# Mutating a minibinder against an IrrE N-terminal-like domain protein

The target is an IrrE N-terminal-like domain-containing protein from Bacteriovoracales, possibly just one domain of it.

Target sequence: MIAADEETTSEINEENFHSIINEVTSLYIQEGINQQRSLVIRVADWQVPYYSAWARYEDENDLYTINFWGGFARIPTMTERGFALTVCHEIGHILAGEPRLTLKHSDKMSAEGQSDYFASSKCFKKYQQNFPFPLEVELNPFAASKCLDKFTDSEQLDLCLQTAKAGSDLAAVLSFHGQVENSHFETPDLTEVEETINNSYPSIQCRLDTFLAGALSEYGKNEDLRPKCWYKQD

Starting binder: MRSLEDYNIELLKDEEYIENMVALELSLGIENGIEEEALKVIEKIAEELDEEKREKVKKFTEKFLKNGDYVKEI

The two are predicted to dock like this:
């Protein structure tokens, strides 16, 4: 856990913690209404030192909430891109559709990998269009080459590069939280699952691979690049 | 699973944090197949609270297990 008054190398402070949550969420208010899954920011508490951000289905009122504690945002490897992707991930649990959790009390929300794919293929790209990061981005050369091989359109290329950067930043945060070594774009998880991982967490490497797959999907198309490390095609 | 050291006891004196703690522990316990362990953690935390808040922990636990509520962490 990391208290609000502790020193951190995180790019997130109290001001941009709230502004990023509100900016990303604002882009999906109408989609929430259209799906009859209106988004609610219930917890946005900068002071809480614990490492968590979560989506919740509240059965009593049929409500879908997204929730954030400051301790997660203060993780030393966190960036503005990584935190925007975090908010996208939580929205993905509500709006990304199938595959969903199959547990008795949780069949309302999208699976972890589906939320990650929505976050990177749709949500973060929409965020970049509306709240653009600087064009210059320090990105792993392997991921950058993948984006350059895929896209000649300058907007699609920028969305790919920025999203891949966000994916690597968030994966580093997840590795810090999990007390494991960082994942790398160059060494994908080559597991091919026999059935989709609905209820548990894919490996952090598989999550990074999913972020890159989302970055490489053309924005505005329904291209399906979901990695076989968590997703089984029918 | 979170330990008692992972939770700030002063924050758990607030009703909002109590409800969030219960929801997170139970959802993680169910997801990882260790629901019984999650219930033990919740019980230990409740022992550090006054009677009013201890009753709220019990109420939120029963409500969460009865209802279709679910929490998914990043």
């Amino acid at each position: 856990m990391i208290a609000a008054d502790e020193e951190t190398t995180s790019e997130i402070n109290e001001e941009n913690f709230h502004s990023i949550i509100n900016e990303v969420t604002s882009l999906y208010i109408q989609e929430g209404i259209n799906q009859q899954r209106s988004l609610v920011i219930r917890v946005a508490d900068w002071q809480v030192p614990y490492y968590s951000a979560w989506a919740r289905y509240e059965d009593e009122n049929d409500l879908y909430t997204i929730n954030f504690w400051g301790g997660f945002a203060r993780i030393p490897t966190m960036t503005e891109r990584g935190f925007a992707l975090t908010v996208c991930h939580e929205i993905g649990h509500i709006l990304a559709g199938e595959p969903r959790l199959t547990l008795k009390h949780s069949d309302k929300m999208s699976a972890e990998g589906q939320s990650d794919y929505f976050a990177s293929s749709k949500c973060f790209k929409k965020y970049q269009q509306n709240f653009p990061f600087p064009l210059e981005v320090e990105l792993n050369p392997f991921a950058a080459s993948k984006c350059l091989d895929k896209f000649t359109d300058s907007e699609q290329l920028d969305l790919c590069l920025q999203t891949a950067k966000a994916g690597s930043d968030l994966a580093a945060v997840l590795s810090f939280h999990g007390q494991v070594e960082n994942s790398h774009f160059e060494t994908p998880d080559l597991t091919e699952v026999e059935e989709t991982i609905n209820n548990s967490y894919p490996s952090i490497q598989c999550r990074l691979d999913t972020f890159l797959a989302g970055a490489l999907s053309e924005y505005g198309k329904n291209e399906d690049l979901r990695p076989k490390c968590w997703y089984k095609q029918d | 699973m979170r330990s008692l050291e992972d939770y700030n006891i002063e924050l758990l004196k607030d009703e909002e944090y109590i409800e969030n703690m219960v929801a997170l522990e139970l959802s993680l316990g169910i997801e990882n197949g260790i629901e019984e362990e999650a219930l033990k953690v919740i019980e230990k935390i409740a022992e550090e609270l006054d009677e009013e808040k201890r009753e709220k922990v019990k109420k939120f636990t029963e409500k969460f297990l009865k209802n279709g509520d679910y929490v998914k962490e990043i």

Every structure and every effect of a mutation described here is inferred from computational prediction, not measured.

## K72Y/I74S

Is this mutant predicted to gain or lose affinity? It is expected to lose a great deal, and no reliable complex emerges. In the baseline, the starting binder, K72 forms a salt bridge with target E112, while I74 nestles among target F72, T86, H89 and L170. Tyrosine removes the charge and serine most of the nonpolar bulk, so either could be responsible.

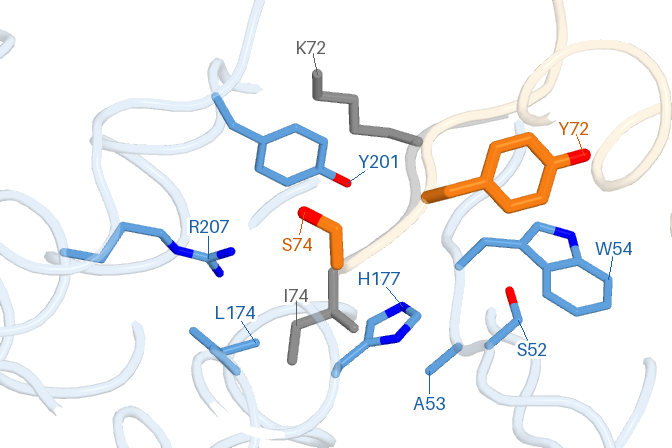
K72Y/I74S near target A53, Y201 and R207, with old side chains gray, new ones orange and target residues blue. These views use one predicted model apiece and draw its polar contacts as dashes; some don't hold up in repeat predictions, and the text doesn't count them.

## D69E

Does D69E improve complementarity? No, predicted binding worsens, and the binder's placement becomes uncertain. The loop residue D69 pairs with target R56, rests against E58 and hydrogen-bonds to the backbone of D59. Glutamate keeps the charge, so its extra length is probably the problem.

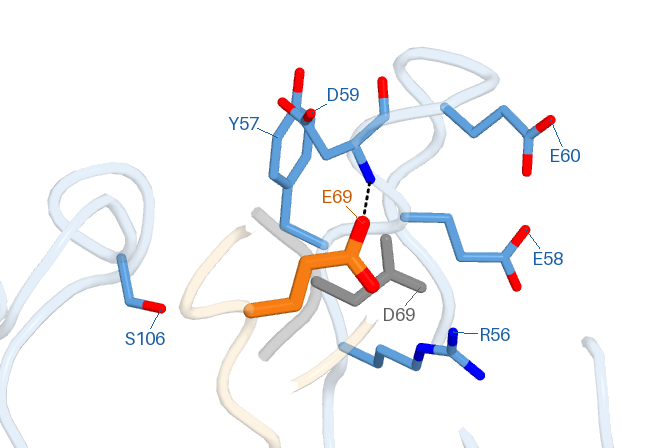
D69E beside target R56, E58 and D59.

## G68P

Before ordering G68P, should we expect it to hurt binding? Yes, binding is expected to suffer, with no dependable pose. The backbone of binder G68 hydrogen-bonds to target D59. Proline, rigid and lacking an amide hydrogen, may not allow the loop shape that glycine adopts.

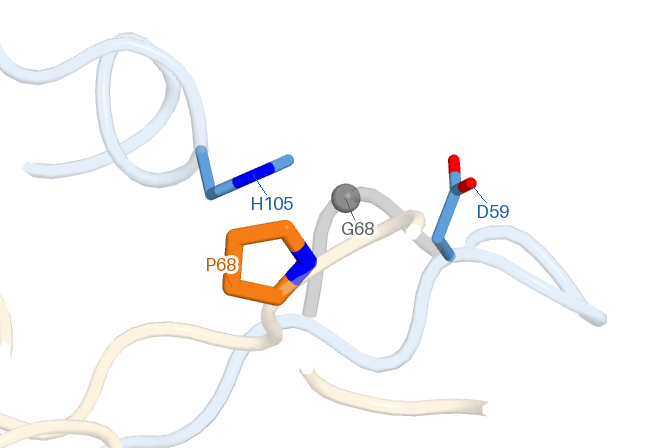
G68P, overlaid on the baseline pose, near target D59 and H105.

## E31D/D69Y

Is this mutant expected to gain or lose affinity? The predicted loss is heavy, and its docking is unresolved. Binder E31, in the second helix, lies against target Y201, which a shorter aspartate might not reach. Tyrosine at 69 cannot keep the salt bridge to target R56. The two effects cannot be separated.

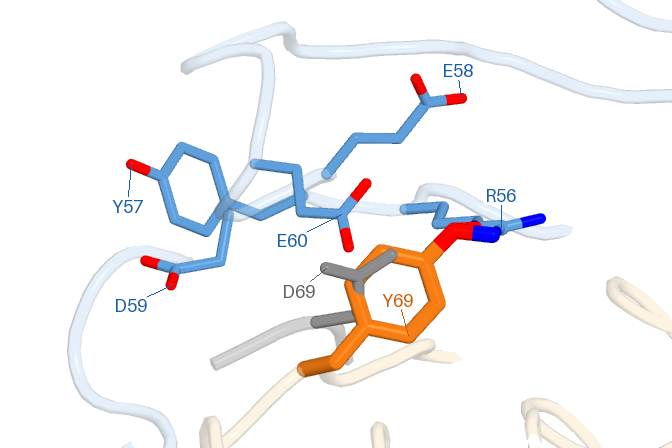
D69Y beside target R56, E58 and D59.

## L24M

Does L24M make a better fit? Yes, modelled binding improves, and this mutant becomes the baseline. From the binder's second helix, both leucine and methionine touch target W54 and W69. With the partners unchanged, the flexible, unbranched methionine may simply settle more comfortably against their rings.

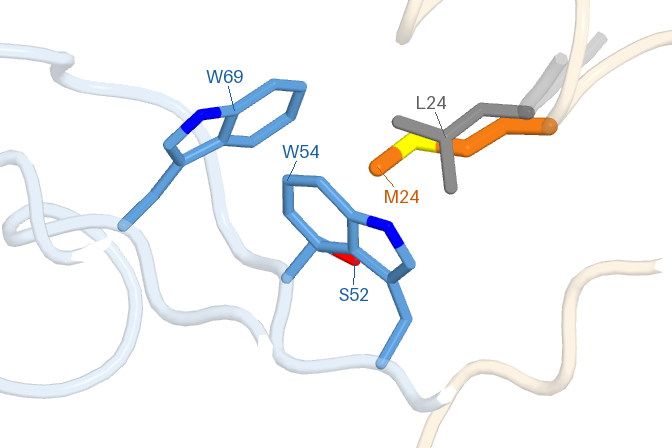
L24M with target S52, W54 and W69.

## N20W

Would N20W hurt binding? Yes, predicted binding suffers. Binder N20 touches target W54, and tryptophan reaches W69 as well. However, binder M24 loses W69, and the hydrogen bonds from binder G68 to target D59 and from binder K72 to target N199 disappear. The large ring seems to crowd out its neighbor and unsettle the interface.

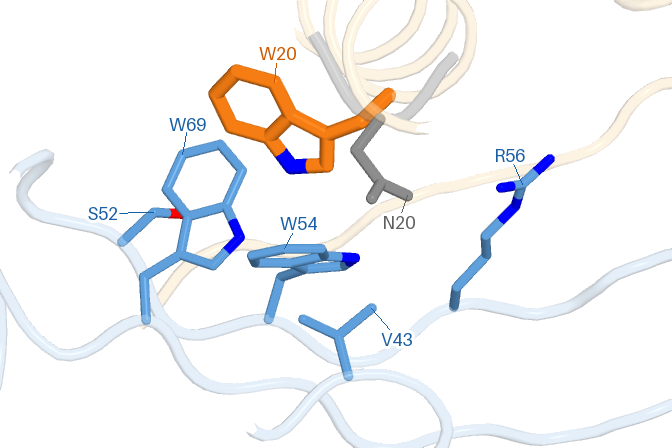
N20W near target W54, R56 and W69.

## D69L

Does D69L raise or reduce predicted affinity? Predicted affinity falls sharply, and no trustworthy pose remains. Leucine branches like aspartate, but its side chain can neither pair with target R56 nor hydrogen-bond to the D59 backbone. Together with D69E, this suggests that both charge and length matter here.

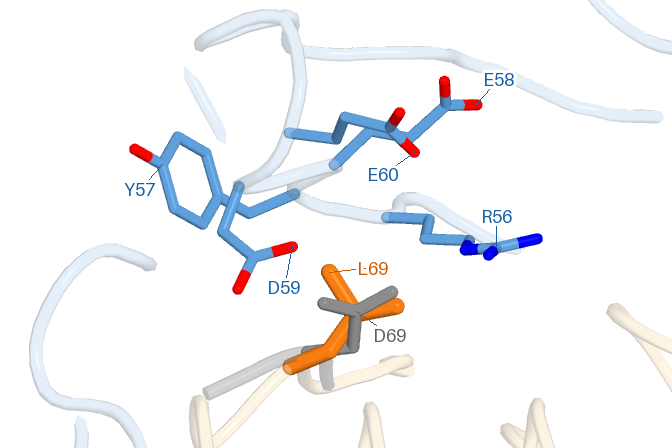
D69L beside target R56, E58 and D59.

## N67Y

Does N67Y improve the interface? No, computed binding is much worse, and the binder finds no clear position. Its N67 only grazes target D59 and H105, so the contacts don't explain a loss this large. Tyrosine might disturb the loop that carries binder G68 and D69.

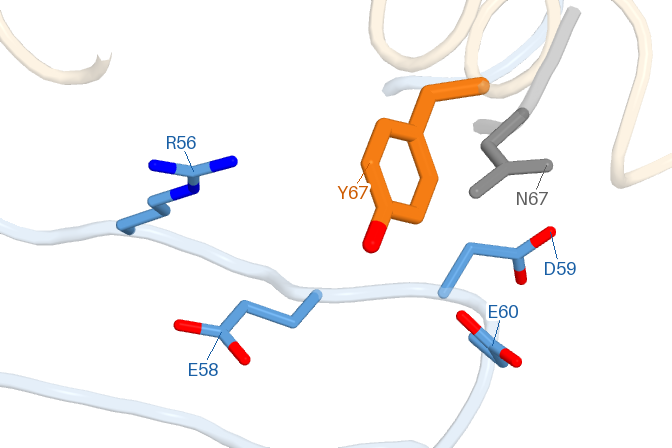
N67Y, overlaid on the baseline pose, near target E58, D59 and E60.

## I30V/V71Y

If we order I30V/V71Y, should we expect binding to suffer? Yes, the predicted loss is large, with no convincing complex. Binder I30 just brushes target L103 and H105, whereas V71, in the binder's strand, sits against target W54 and R56. Tyrosine could be too bulky there, though neither mutation is tested alone.

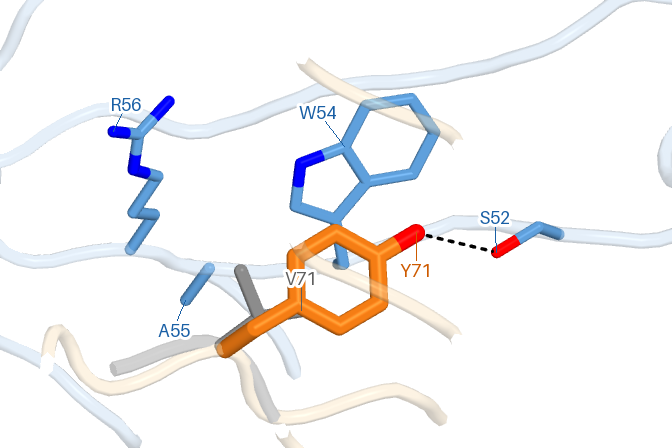
V71Y next to target W54, A55 and R56.

## K72I

Should we expect K72I to gain or lose affinity? It is predicted to lose. Isoleucine keeps the backbone pairing with target A55 and still touches H93, L101, M109 and E112. It gives up the E112 salt bridge and the hydrogen bond to target N199, and binder G68 releases target D59. Nonpolar contact apparently cannot replace lysine's charged tip.

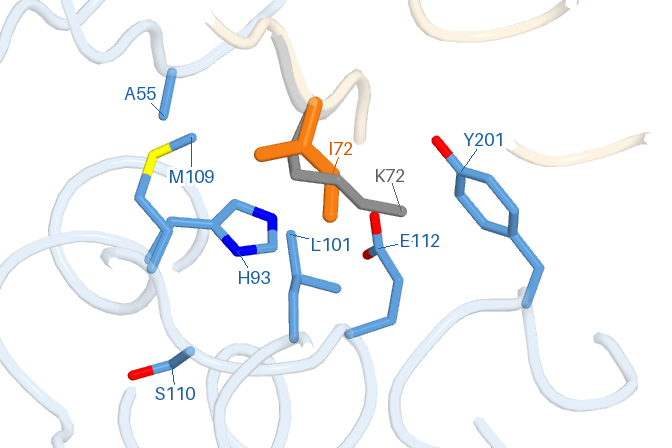
K72I among target A55, H93, L101, M109 and E112.

## I9F/M24N

Does this pair improve complementarity? No, predicted binding worsens greatly, and the pose is in doubt. Binder I9 hardly meets target Y50, but M24 covers target W54 and W69. A short, polar asparagine probably suits those rings poorly, although I9F may contribute too.

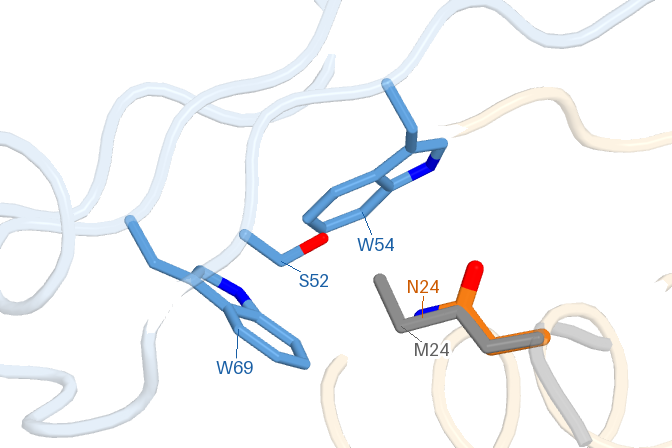
M24N with target S52, W54 and W69.

## E31Y

Does E31Y come at a cost to binding? Yes, a steep one is predicted, without a credible pose. Binder E31 lies against target Y201, and that contact alone doesn't explain the result. The site may need glutamate's length and flexibility, which would also fit the earlier mutant containing E31D.

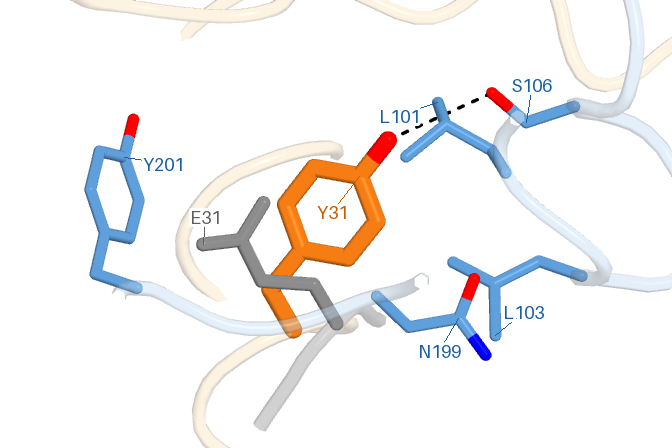
E31Y near target L103, N199 and Y201.

## Y17L

Is Y17L predicted to gain or lose affinity? It is expected to gain, and it joins L24M in the baseline. Like the tyrosine it replaces in the binder's second helix, leucine touches target V48, Y50 and W69. The contacts don't account for the gain, but a smaller, wholly nonpolar side chain may fit this patch better.

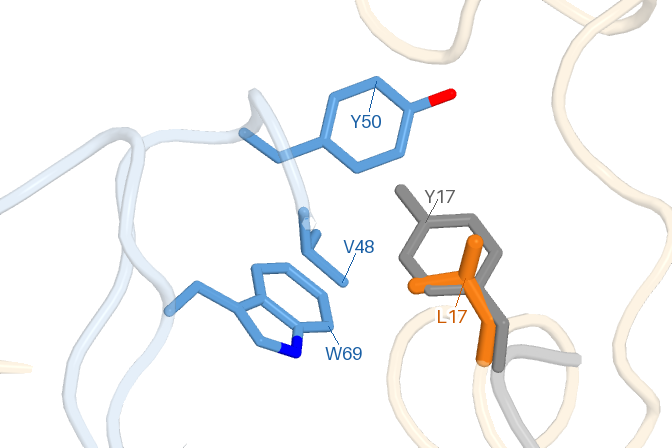
Y17L against target V48, Y50 and W69.

## N20D/I30E

Do these mutations improve the fit? Yes, modelled binding improves, and both enter the baseline. Binder D20 keeps asparagine's contact with target W54 and adds a salt bridge to R42, plausibly because it brings charge without bulk. Binder E30 leans on target L103, which isoleucine only skimmed, and binder E73 now meets target W54. The credit belongs to the pair, since neither is tried alone.

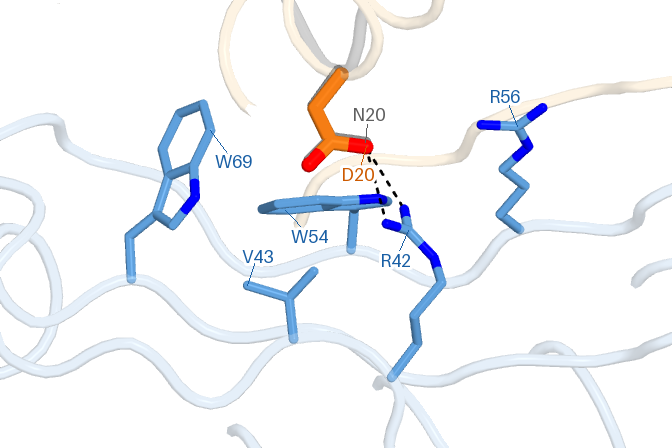
N20D near target R42, W54 and R56.

## N8D/E19R

Before N8D/E19R goes on an order sheet, does it hurt binding? Yes, binding is expected to suffer. Neither binder position has a lasting target contact in the baseline. D8 now touches target M1 and makes a backbone hydrogen bond to Y50, but R19 brings positive charge near target R42 and R56. Binder D20 loses its salt bridge, and binder E31 loses target N199 and S200. Repulsion is a plausible cause, though E19R is not isolated.

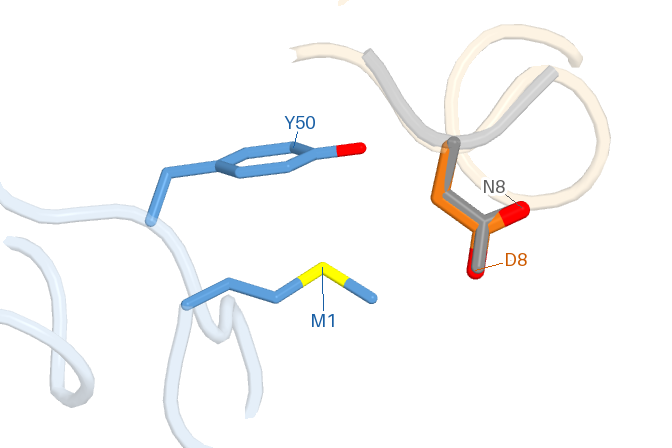
N8D beside target M1 and Y50.

## L11I

Is L11I expected to gain or lose affinity? Likely neither; predicted affinity holds about level, and the baseline stays. In the binder's first helix, L11 has no consistent partner, while isoleucine touches target P49 and Y50. That added contact appears to contribute little.

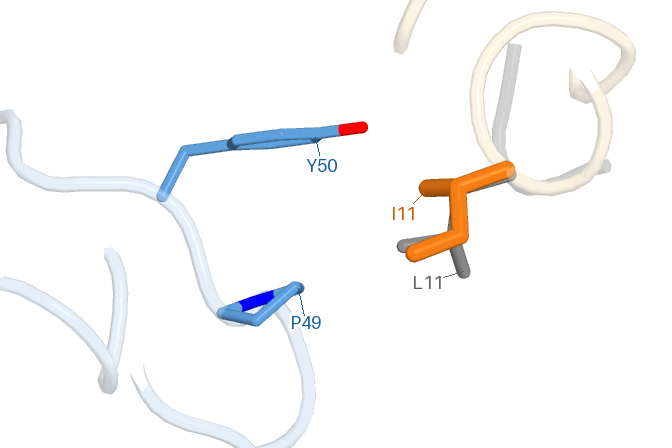
L11I beside target P49 and Y50.

## The resulting design

The best design overall carries Y17L/N20D/L24M/I30E. It is predicted to bind far better than the starting binder, with a confidently modelled interface.

Final binder: MRSLEDYNIELLKDEELIEDMVAMELSLGEENGIEEEALKVIEKIAEELDEEKREKVKKFTEKFLKNGDYVKEI

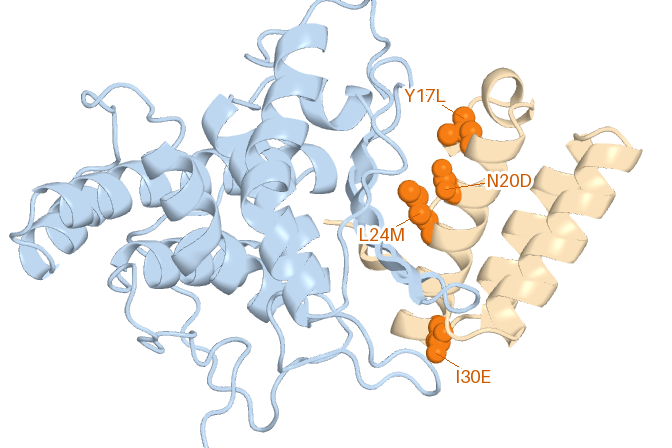
The final complex, with the target pale blue, the binder pale orange and the side chains that differ from the start as orange spheres.

## What this target wants

The predictions favor keeping the binder's C-terminal segment, where Y70, K72 and I74 pair through their backbones with target Y57, A55 and A53. Position 72 prefers lysine, which reaches target E112. Compact V71 and nonpolar I74 also look worth keeping, though each is changed only alongside another mutation. In the preceding loop, the favored residues are N67, flexible G68 and a short acidic D69 facing target R56.

On the binder's second helix, the predictions favor leucine at 17 and methionine at 24 against the patch formed by target V48, Y50, W54 and W69. They also favor aspartate at 20, near target R42, together with glutamate at 30, and retaining glutamate at 31 beside target Y201.

They disfavor bulky aromatics at binder positions 20, 31 and 67, proline at 68, a longer or uncharged residue at 69 and, less certainly, positive charge near target R42 and R56. New contacts alone do not ensure a predicted gain, especially when existing salt bridges and hydrogen bonds are lost.